Biochemist: The target is a transcriptional repressor from bacteria, with this sequence: MQKNLLWYREILSRNNIKNTKQKEKILLELMQSSSHLMAEEIYQRVKNDKIGIATVYRSLKLFERLGIVKEIPMDGVKYYELKIYSKKPLHIHFKCSNCNVIIDIDDADINLDYIKLNQKVEMKRELEVNDVNITLLGLCKKCKEDLHGKTN
The starting minibinder has this sequence: MSEEILEEFEKLIEEMEKEGKVSIWSFLALIYEAILDAEADKETAEKLEEIGEEIIEVHRSTDKEDPKKYERQKELMKEAYELYKEYVEELKKQ

Co-folded model of the target and the binder:
């Protein structure tokens, strides 16, 4: 966590951007989260520090432009996660269409299939793939069981 | 299977020495094949995963025209190779 703050401050300094306490508090909420956050969720976490929703949006747009966060569109909603020093740099995002839970899928065998997909794309289409974002939509285990039921 | 993974590491490292770069997905594929082969040895699998994560971080954080990017990735691939080779040699002592 402290390493990520030093990296963040260096990025701002390199780009002649003033680091404010407000920007840093927004970043800290992304660092402390175990999941992806919408701008509104970030706002709810920082509003008691008198940080307005407009400041949250401006900071997130700045962070995305600087490569600090990644904007992830899922089911018409935008989520944000740290791009640099994320917990797992290769993973699939899953969103439940019923309860909206977001699940990161990072099993090694699933990641290998994902990696091989990119190799095949590069080979067959003569492309250079430099980044990938995969989002799955469906029902989480709980919602699947609730909707499909298990008889007894 | 372990010997085939070692041979493929050697081939890709040699290719990187000659060409200066190789597709990141080729390196990651070998690392993840090694992770899966070594999954019963948690320490080895975790160290291999950390190397794969660092290769991705170097890829994303370094200008693609910076020659240090590929030199660092080559160092990491050699580190992954040596770690996996050591694991395979320890298995042979069983």
């Amino acid at each position: 966590m402290q390493k990520n703050l030093l990296w963040y401050r260096e990025i701002l300094s390199r780009n002649n951007i003033k680091n404010t306490k407000q920007k840093e508090k927004i970043l800290l909420e992304l660092m402390q989260s175990s999941s992806h956050l919408m701008a509104e969720e970030i706002y709810q976490r920082v509003k008691n520090d008198k940080i307005g929703i407009a400041t949250v949006y401006r900071s997130l747009k700045l962070f995305e432009r600087l490569g600090i966060v990644k904007e992830i569109p899922m089911d018409g909603v935008k989520y944000y996660e740290l791009k640099i020093y994320s917990k797992k740099p290769l993973h699939i995002h899953f969103k439940c269409s019923n309860c909206n839970v977001i699940i990161d899928i990072d099993d090694a065998d699933i990641n290998l299939d994902y990696i091989k997909l990119n190799q095949k794309v590069e080979m067959k289409r003569e492309l250079e793939v430099n980044d990938v974002n995969i989002t799955l939509l469906g029902l989480c285990k709980k919602c699947k069981e609730d909707l499909h039921g298990k008889t007894n | 299977m372990s010997e085939e993974i070692l041979e493929e590491f050697e081939k890709l490292i040699e290719e990187m020495e000659k060409e200066g770069k190789v597709s990141i997905w080729s390196f990651l594929a070998l690392i993840y094949e090694a992770i899966l082969d070594a999954e019963a040895d948690k320490e080895t699998a975790e160290k291999l995963e950390e190397i794969g994560e660092e290769i991705i971080e170097v890829h994303r954080s370094t200008d693609k025209e910076d020659p240090k990017k590929y030199e660092r990735q080559k160092e990491l691939m050699k580190e992954a190779y040596e770690l996996y080779k050591e694991y395979v040699e320890e298995l042979k002592k069983q």
Both the complexes and the changes in binding discussed here come from a computer model that judges predicted interfaces; none of it has been measured. The first candidate carries His59→Phe/Ser61→Ile/Thr62→Ser, the first two on the binder's helix 3 and the third in the loop after it. How does it compare with the starting design?

Structural biologist: Its predicted affinity is higher, so all three mutations carry forward. The contacts explain little of this. His59 hydrogen-bonds to the backbone of the target's Asn130, and Phe59 gives that up without finding a steady partner. Ser61 touches nothing on the target, while Ile61 lightly brushes Lys83. Position 62 has no steady contact before or after. Elsewhere, the binder's Glu53 now rests against Lys87. Since the mutations come together, none can be credited alone.

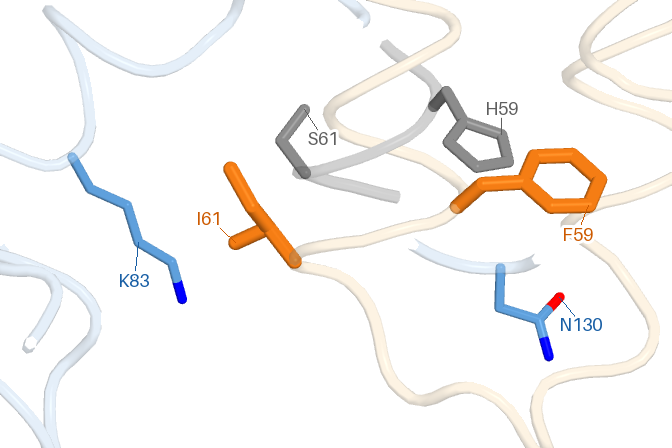
Close-up of His59→Phe and Ser61→Ile, with the old side chains in gray, the new ones in orange and the target's Lys83 and Asn130 in blue. These views use one predicted model apiece and draw its polar contacts as dashes; the text counts only contacts that most of the models share.

Biochemist: Next is Ser26→Glu/Tyr32→Met/Arg60→Asn, with positions 26 and 32 on helix 2 and position 60 on helix 3. What does the model say?

Structural biologist: The modelled interaction gets far weaker, and the best design so far stays as it is. Before the change, Ser26 hydrogen-bonds to the target's Gln119. Tyr32 lies against Pro89, Ala108, Asn111, Leu112 and Ile115, and Arg60 hydrogen-bonds to the backbone of Lys88 and Pro89 and to His91. With the mutations, the model finds no dependable way for the binder to sit, so the new contacts can't be read. One possible factor is that Glu is larger than Ser and charged, and may not fit at position 26.

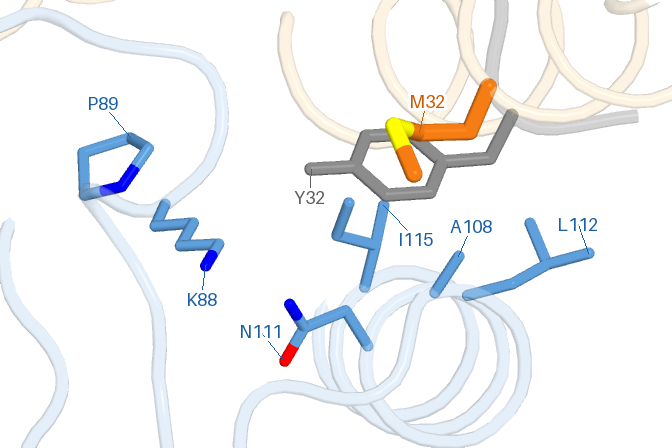
Close-up of Tyr32→Met, with the target's Lys88, Pro89, Ala108, Asn111, Leu112 and Ile115.

Biochemist: The following candidate has Glu49→Leu/Glu53→Asp/Arg60→His, all on helix 3. Where does it land?

Structural biologist: This trio is expected to enhance affinity, and it becomes part of the best design so far. Some contacts are lost: Glu49's salt bridge with Lys88 disappears and Leu49 has no steady partner, while His60 trades Arg60's hydrogen bonds for contact with Lys83. Others appear. Asp53 rests on Pro89 where Glu53 touched Lys87, and the binder's Glu57 and Ile61 now both reach Tyr85. Perhaps those added contacts near Tyr85 outweigh the lost polar ones, but the three mutations aren't separated.

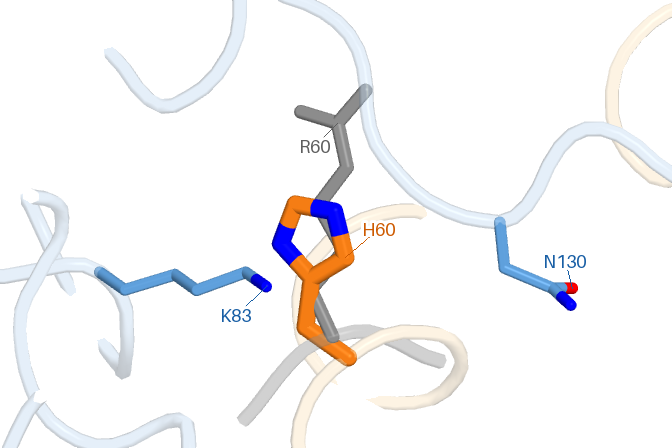
Close-up of Arg60→His, with the old binder laid onto the new complex and the target's Lys83 and Asn130 drawn.

Biochemist: Now Trp25→Thr/Ile61→Tyr, one on helix 2 and one on helix 3. What is the result?

Structural biologist: Predicted affinity is far lower, so neither mutation is kept. Trp25 touches Ile115, Asn118, Gln119, Glu122, Val129 and Val132, and hydrogen-bonds to the backbone of Val129. Thr25 keeps only Glu122, through contact and a hydrogen bond. Ile61 sits against Trp7, Ile84 and Tyr85, whereas Tyr61 has just a faint contact with Lys70. The binder also shifts on the target. A likely contributor is that Thr is much too small to replace Trp's broad aromatic surface.

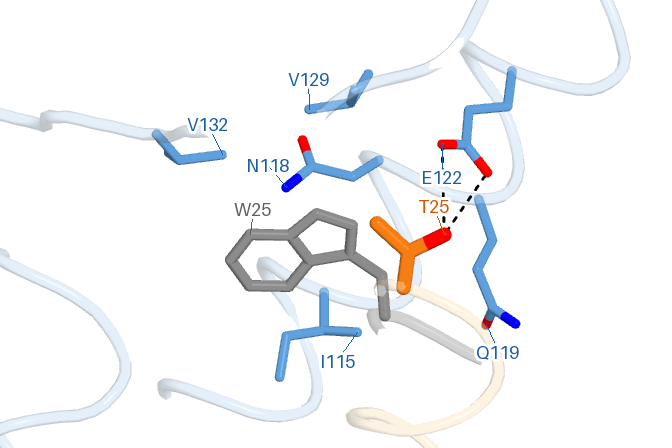
Close-up of Trp25→Thr, with the target's Ile115, Asn118, Gln119, Glu122, Val129 and Val132.

Biochemist: What about Tyr32→Gln/Glu33→Leu/Asp53→Phe, with two neighbors on helix 2 and one residue on helix 3?

Structural biologist: The modelled interaction is about as strong as before, so the best design so far is unchanged. The binder sits differently, though. Tyr32 contacts Ala108, Asn111, Leu112 and Ile115, while Gln32 meets Ile84 and Pro89. Glu33 touches Leu112 and forms a salt bridge with Lys116; Leu33 gives up that bridge for contacts with Pro89, Ala108, Asn111 and Leu112. Phe53 leaves Pro89 for Trp7 and Tyr8. The new nonpolar contacts may offset what is lost.

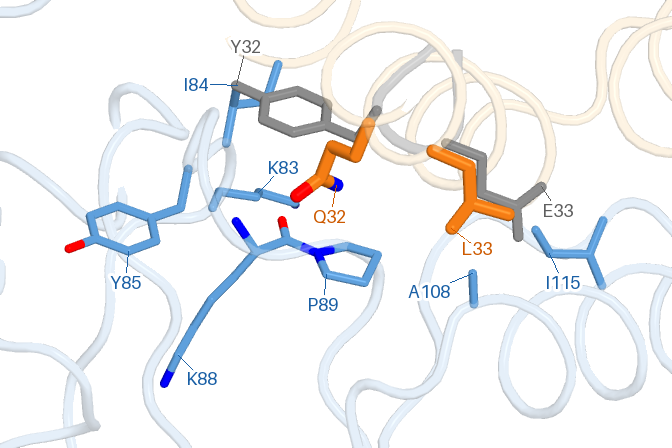
Close-up of Tyr32→Gln and Glu33→Leu, with the old binder laid onto the new complex and the target's Lys83, Ile84, Tyr85, Lys88, Pro89, Ala108 and Ile115 drawn.

Biochemist: Tyr32→Gln also appears in another candidate, this time as Tyr32→Gln/Asp53→Ser. How does that pair do?

Structural biologist: It is expected to reduce affinity greatly, and it is set aside. The model gives no reliable placement, so only the old contacts can be described: Tyr32 against Ala108, Asn111, Leu112 and Ile115, and Asp53 against Pro89. Gln lacks Tyr's aromatic ring, which may matter here. Yet the previous candidate holds its predicted affinity with the same Gln32, so the effect seems to depend on the accompanying residues and on how the binder sits.

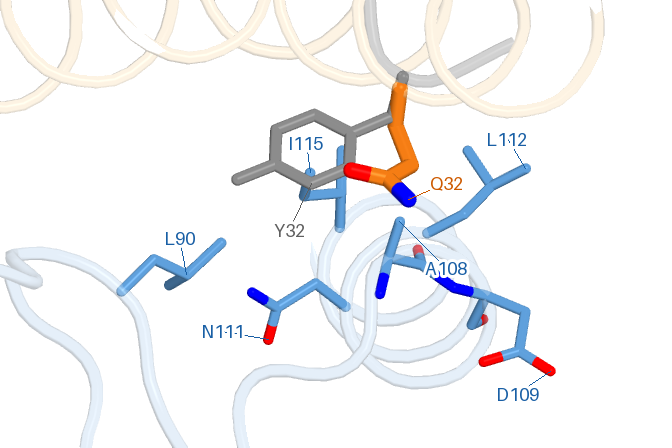
Close-up of Tyr32→Gln, with the variant laid onto the earlier design's complex and the target's Leu90, Ala108, Asp109, Asn111, Leu112 and Ile115 drawn.

Biochemist: Then comes Leu28→Ile/Ile56→Glu/Lys64→Gly, on helix 2, helix 3 and the following loop. What happens?

Structural biologist: The modelled interaction becomes far weaker, and the mutations are dropped. In the best design so far, Leu28 touches Ile115, Ile56 touches Pro89, and Lys64 forms a salt bridge with Glu128. The variant has no trustworthy predicted placement. Glu56 would put a charge where a nonpolar side chain meets proline, a plausible source of trouble, but losing the Lys64 charge could also contribute.

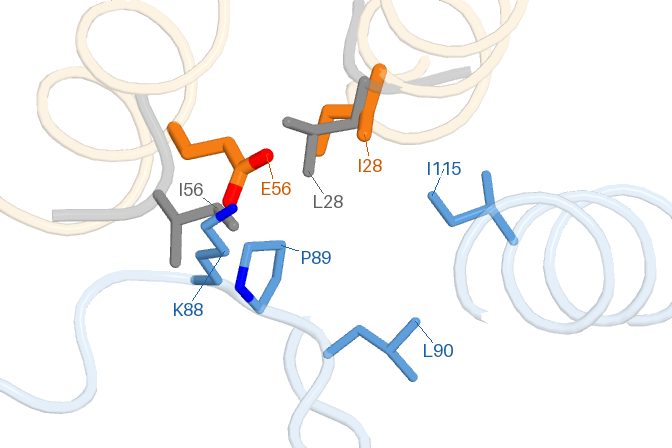
Close-up of Ile56→Glu and Leu28→Ile, with the target's Lys88, Pro89, Leu90 and Ile115.

Biochemist: Leu28→Ile returns in Leu28→Ile/Asp53→Ser/Glu57→Met. Does the model rank this one above or below the best design so far?

Structural biologist: Below: predicted affinity is lower, though not drastically, and nothing is carried forward. Ile28 keeps Leu28's contact with Ile115, and Ser53 still touches Pro89, adding Ser86. The clearer change is at position 57. Glu57 contacts Tyr85 and hydrogen-bonds to the backbone of Ser86; Met57 instead touches Trp7 and Ile84. Met's nonpolar side chain can't replace that hydrogen bond, which may be part of the cost. Ile61 also leaves Ile84 and Tyr85 and gains Ile11.

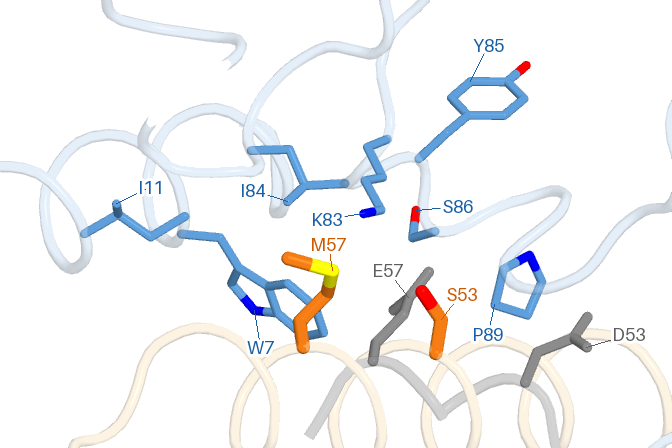
Close-up of Glu57→Met and Asp53→Ser, with the target's Trp7, Ile11, Lys83, Ile84, Tyr85, Ser86 and Pro89.

Biochemist: The next candidate has Phe27→Ala/Ile35→Ala, both on helix 2. What is its predicted effect?

Structural biologist: Predicted affinity is higher, so both alanines join the best design so far. The interface doesn't explain why. Phe27 has no steady contact with the target, and neither does Ala27. Ile35 only grazes Ala108, and Ala35 loses even that. The binder's Phe59 also lets go of Asn130. Any benefit must come from something the contacts don't show, and the two mutations can't be told apart.

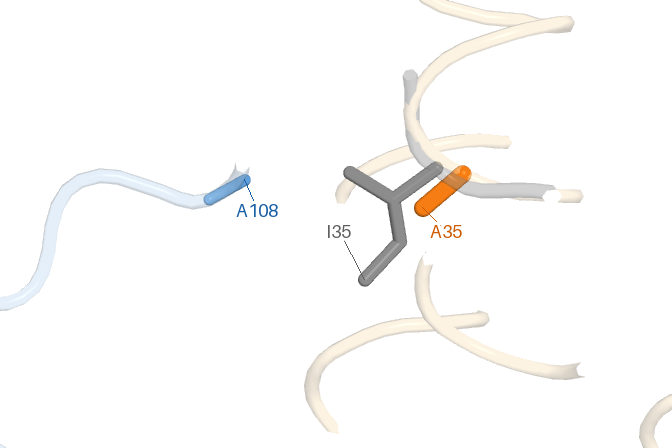
Close-up of Ile35→Ala, with the target's Ala108.

Biochemist: How about Leu28→Met/Glu33→Asp/Glu57→Lys, with two changes on helix 2 and one on helix 3?

Structural biologist: This one is expected to reduce affinity greatly, and it isn't kept. The binder takes up a different position. Met28 touches Pro89 instead of Ile115. Asp33 contacts Ala108 and Ile115 and hydrogen-bonds to Asn111, but loses Glu33's salt bridge with Lys116. Lys57 meets Trp7, giving up Glu57's contact with Tyr85 and its hydrogen bonds to the backbone of Tyr85 and Ser86. The reversed charge at position 57 may contribute, but the trio doesn't isolate it.

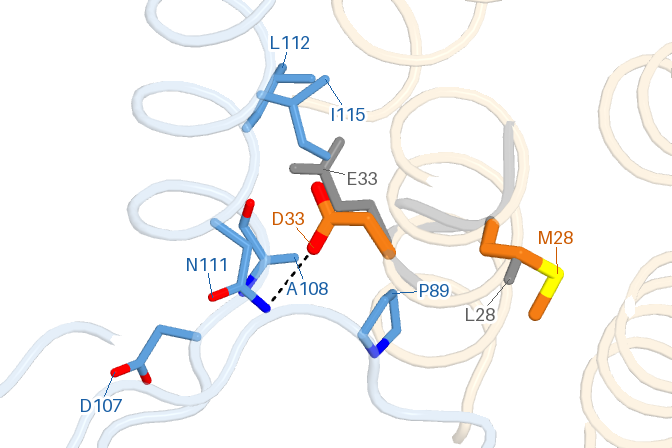
Close-up of Glu33→Asp and Leu28→Met, with the old binder laid onto the new complex and the target's Pro89, Asp107, Ala108, Asn111, Leu112 and Ile115 drawn.

Biochemist: Glu33→Asp is also in Trp25→Gln/Glu33→Asp/Leu36→Ile, all on helix 2. What does the model predict?

Structural biologist: A far weaker interaction, so the best design so far stands. The binder again sits differently. Gln25 reaches only Asn130 and Val132, a small remnant of Trp25's contacts. Asp33 touches Ala108 and Ile115 without the Lys116 salt bridge, and Ile36 keeps Ala108 but loses Asp109 and Leu112. Gln, like Thr earlier, lacks Trp's large aromatic surface, which probably hurts, although the other two changes may too.

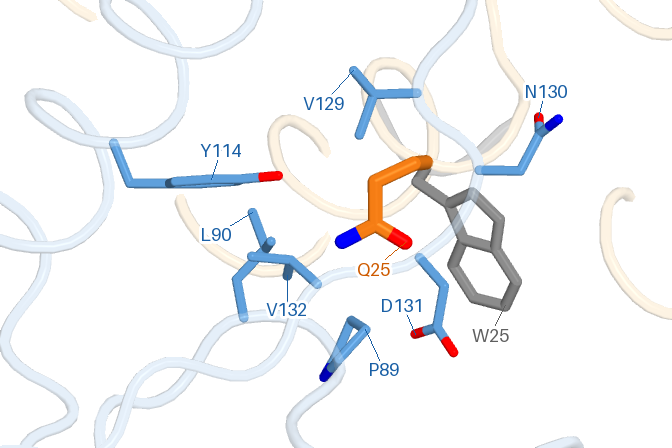
Close-up of Trp25→Gln, with the old binder laid onto the new complex and the target's Pro89, Leu90, Tyr114, Val129, Asn130, Asp131 and Val132 drawn.

Biochemist: Next, Leu28→Tyr/Asp53→Glu/Glu57→Phe, on helices 2 and 3. How does it fare?

Structural biologist: Predicted affinity is lower, and the mutations are left out. Tyr28 keeps Ile115 and adds Leu90, and Glu53 still touches Pro89. Phe57 contacts Ile84 and Tyr85 but loses the hydrogen bonds to the backbone of Tyr85 and Ser86, which its side chain can't form. That may explain part of the drop. Ile56 also loses Pro89 and Leu90.

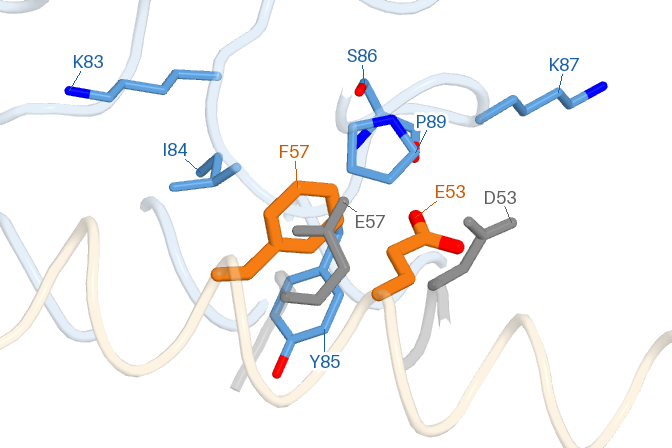
Close-up of Glu57→Phe and Asp53→Glu, with the target's Lys83, Ile84, Tyr85, Ser86, Lys87 and Pro89.

Biochemist: And Ser26→Leu/Ile61→Ala, on helices 2 and 3?

Structural biologist: The modelled interaction gets far weaker, and neither change is adopted. Leu26 touches Ile115 and Gln119 but can't make Ser26's hydrogen bond to Gln119. Ala61 has no steady contact, where Ile61 touches Trp7, Ile84 and Tyr85. The binder moves to a different placement. Ala is probably too small to fill Ile61's role, though the Leu26 change is just as much a suspect.

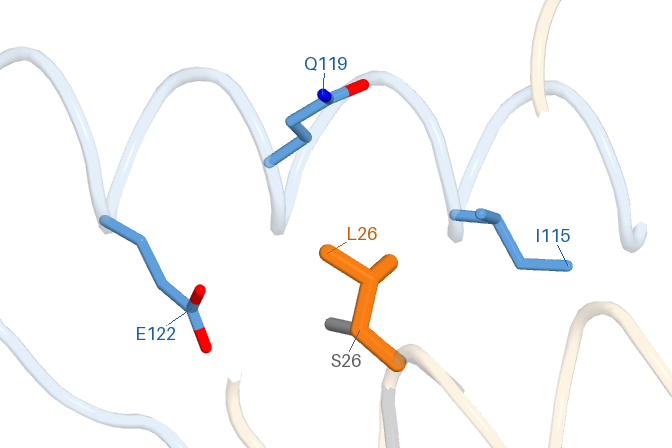
Close-up of Ser26→Leu, with the old binder laid onto the new complex and the target's Ile115, Gln119 and Glu122 drawn.

Biochemist: Position 26 changes again in Ser26→Thr/His60→Asn. What is the verdict?

Structural biologist: Predicted affinity is far lower, so Ser26 and His60 stay. Thr26 still touches Gln119, but the hydrogen bond is gone. His60 contacts Lys83 and hydrogen-bonds to its backbone; Asn60 touches Trp7 instead, and the whole binder sits differently. Thr is bulkier than Ser, which may disturb a close fit, but the pair doesn't show which change matters more.

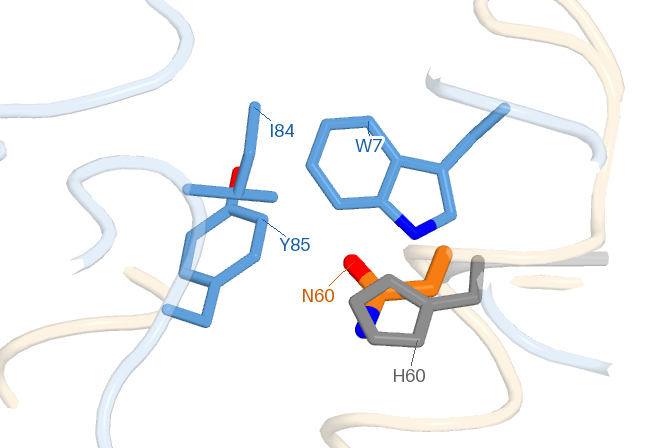
Close-up of His60→Asn, with the old binder laid onto the new complex and the target's Trp7, Ile84 and Tyr85 drawn.

Biochemist: What about Glu15→Lys/Val58→Ile/Glu82→Ala, on helices 1, 3 and 4?

Structural biologist: The model sees essentially no change in affinity, and the mutations aren't carried forward. None of the three positions has a steady contact with the target, before or after. That distance from the interface probably accounts for the flat result.

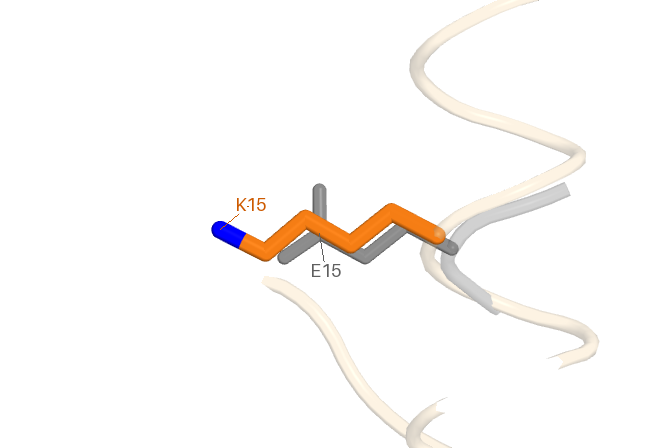
Close-up of Glu15→Lys, with no target residue close enough to be drawn.

Biochemist: Which design is the overall best, then?

Structural biologist: The one that gained Phe27→Ala/Ile35→Ala, on top of His59→Phe/Ser61→Ile/Thr62→Ser and Glu49→Leu/Glu53→Asp/Arg60→His. Its predicted affinity is far higher than the starting design's. Its sequence is: MSEEILEEFEKLIEEMEKEGKVSIWSALALIYEAALDAEADKETAEKLLEIGDEIIEVFHISDKEDPKKYERQKELMKEAYELYKEYVEELKKQ

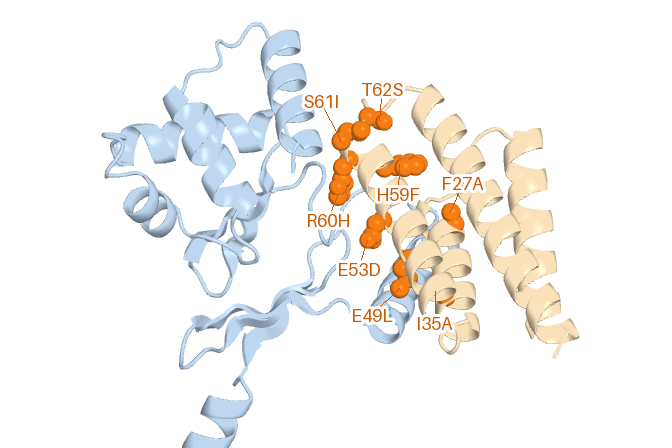
The whole final complex, with the target in pale blue, the binder in pale orange and the side chains that differ from the start as orange spheres.

Biochemist: What does this target want from a binder?

Structural biologist: The predictions favor a large aromatic at position 25, where Trp covers Ile115, Val129 and Val132; both polar replacements sit in much weaker candidates. They favor small, polar Ser26 beside Gln119, since Glu, Leu and Thr all appear in large losses. Nonpolar residues suit positions 28, 36 and 56, facing Ile115, Leu112 and Pro89, though the exact shape needed is less certain.

Tyr32 looks useful but not irreplaceable, as Gln32 holds up in one combination. At position 33, Glu pairs with Lys116. Asp appears only in large losses, while Leu is tolerated in that same combination. Glu57 is worth keeping for its hydrogen bonds to the backbone of Tyr85 and Ser86: Met, Lys and Phe all come with losses. His60 beside Lys83 and a mid-sized nonpolar Ile61 against Trp7, Ile84 and Tyr85 are also favored, with Asn60, Tyr61 and Ala61 all in much weaker candidates. Asp53 fits against Pro89, but its own contribution is unclear.

So the things to avoid are shrinking Trp25, enlarging Ser26, and placing a charge at position 56. Most of these mutations were tested in company, so each lesson is a lean, not a proof. The gain with Ala27 and Ala35 is also a reminder that predicted affinity can rise for reasons the contacts don't reveal.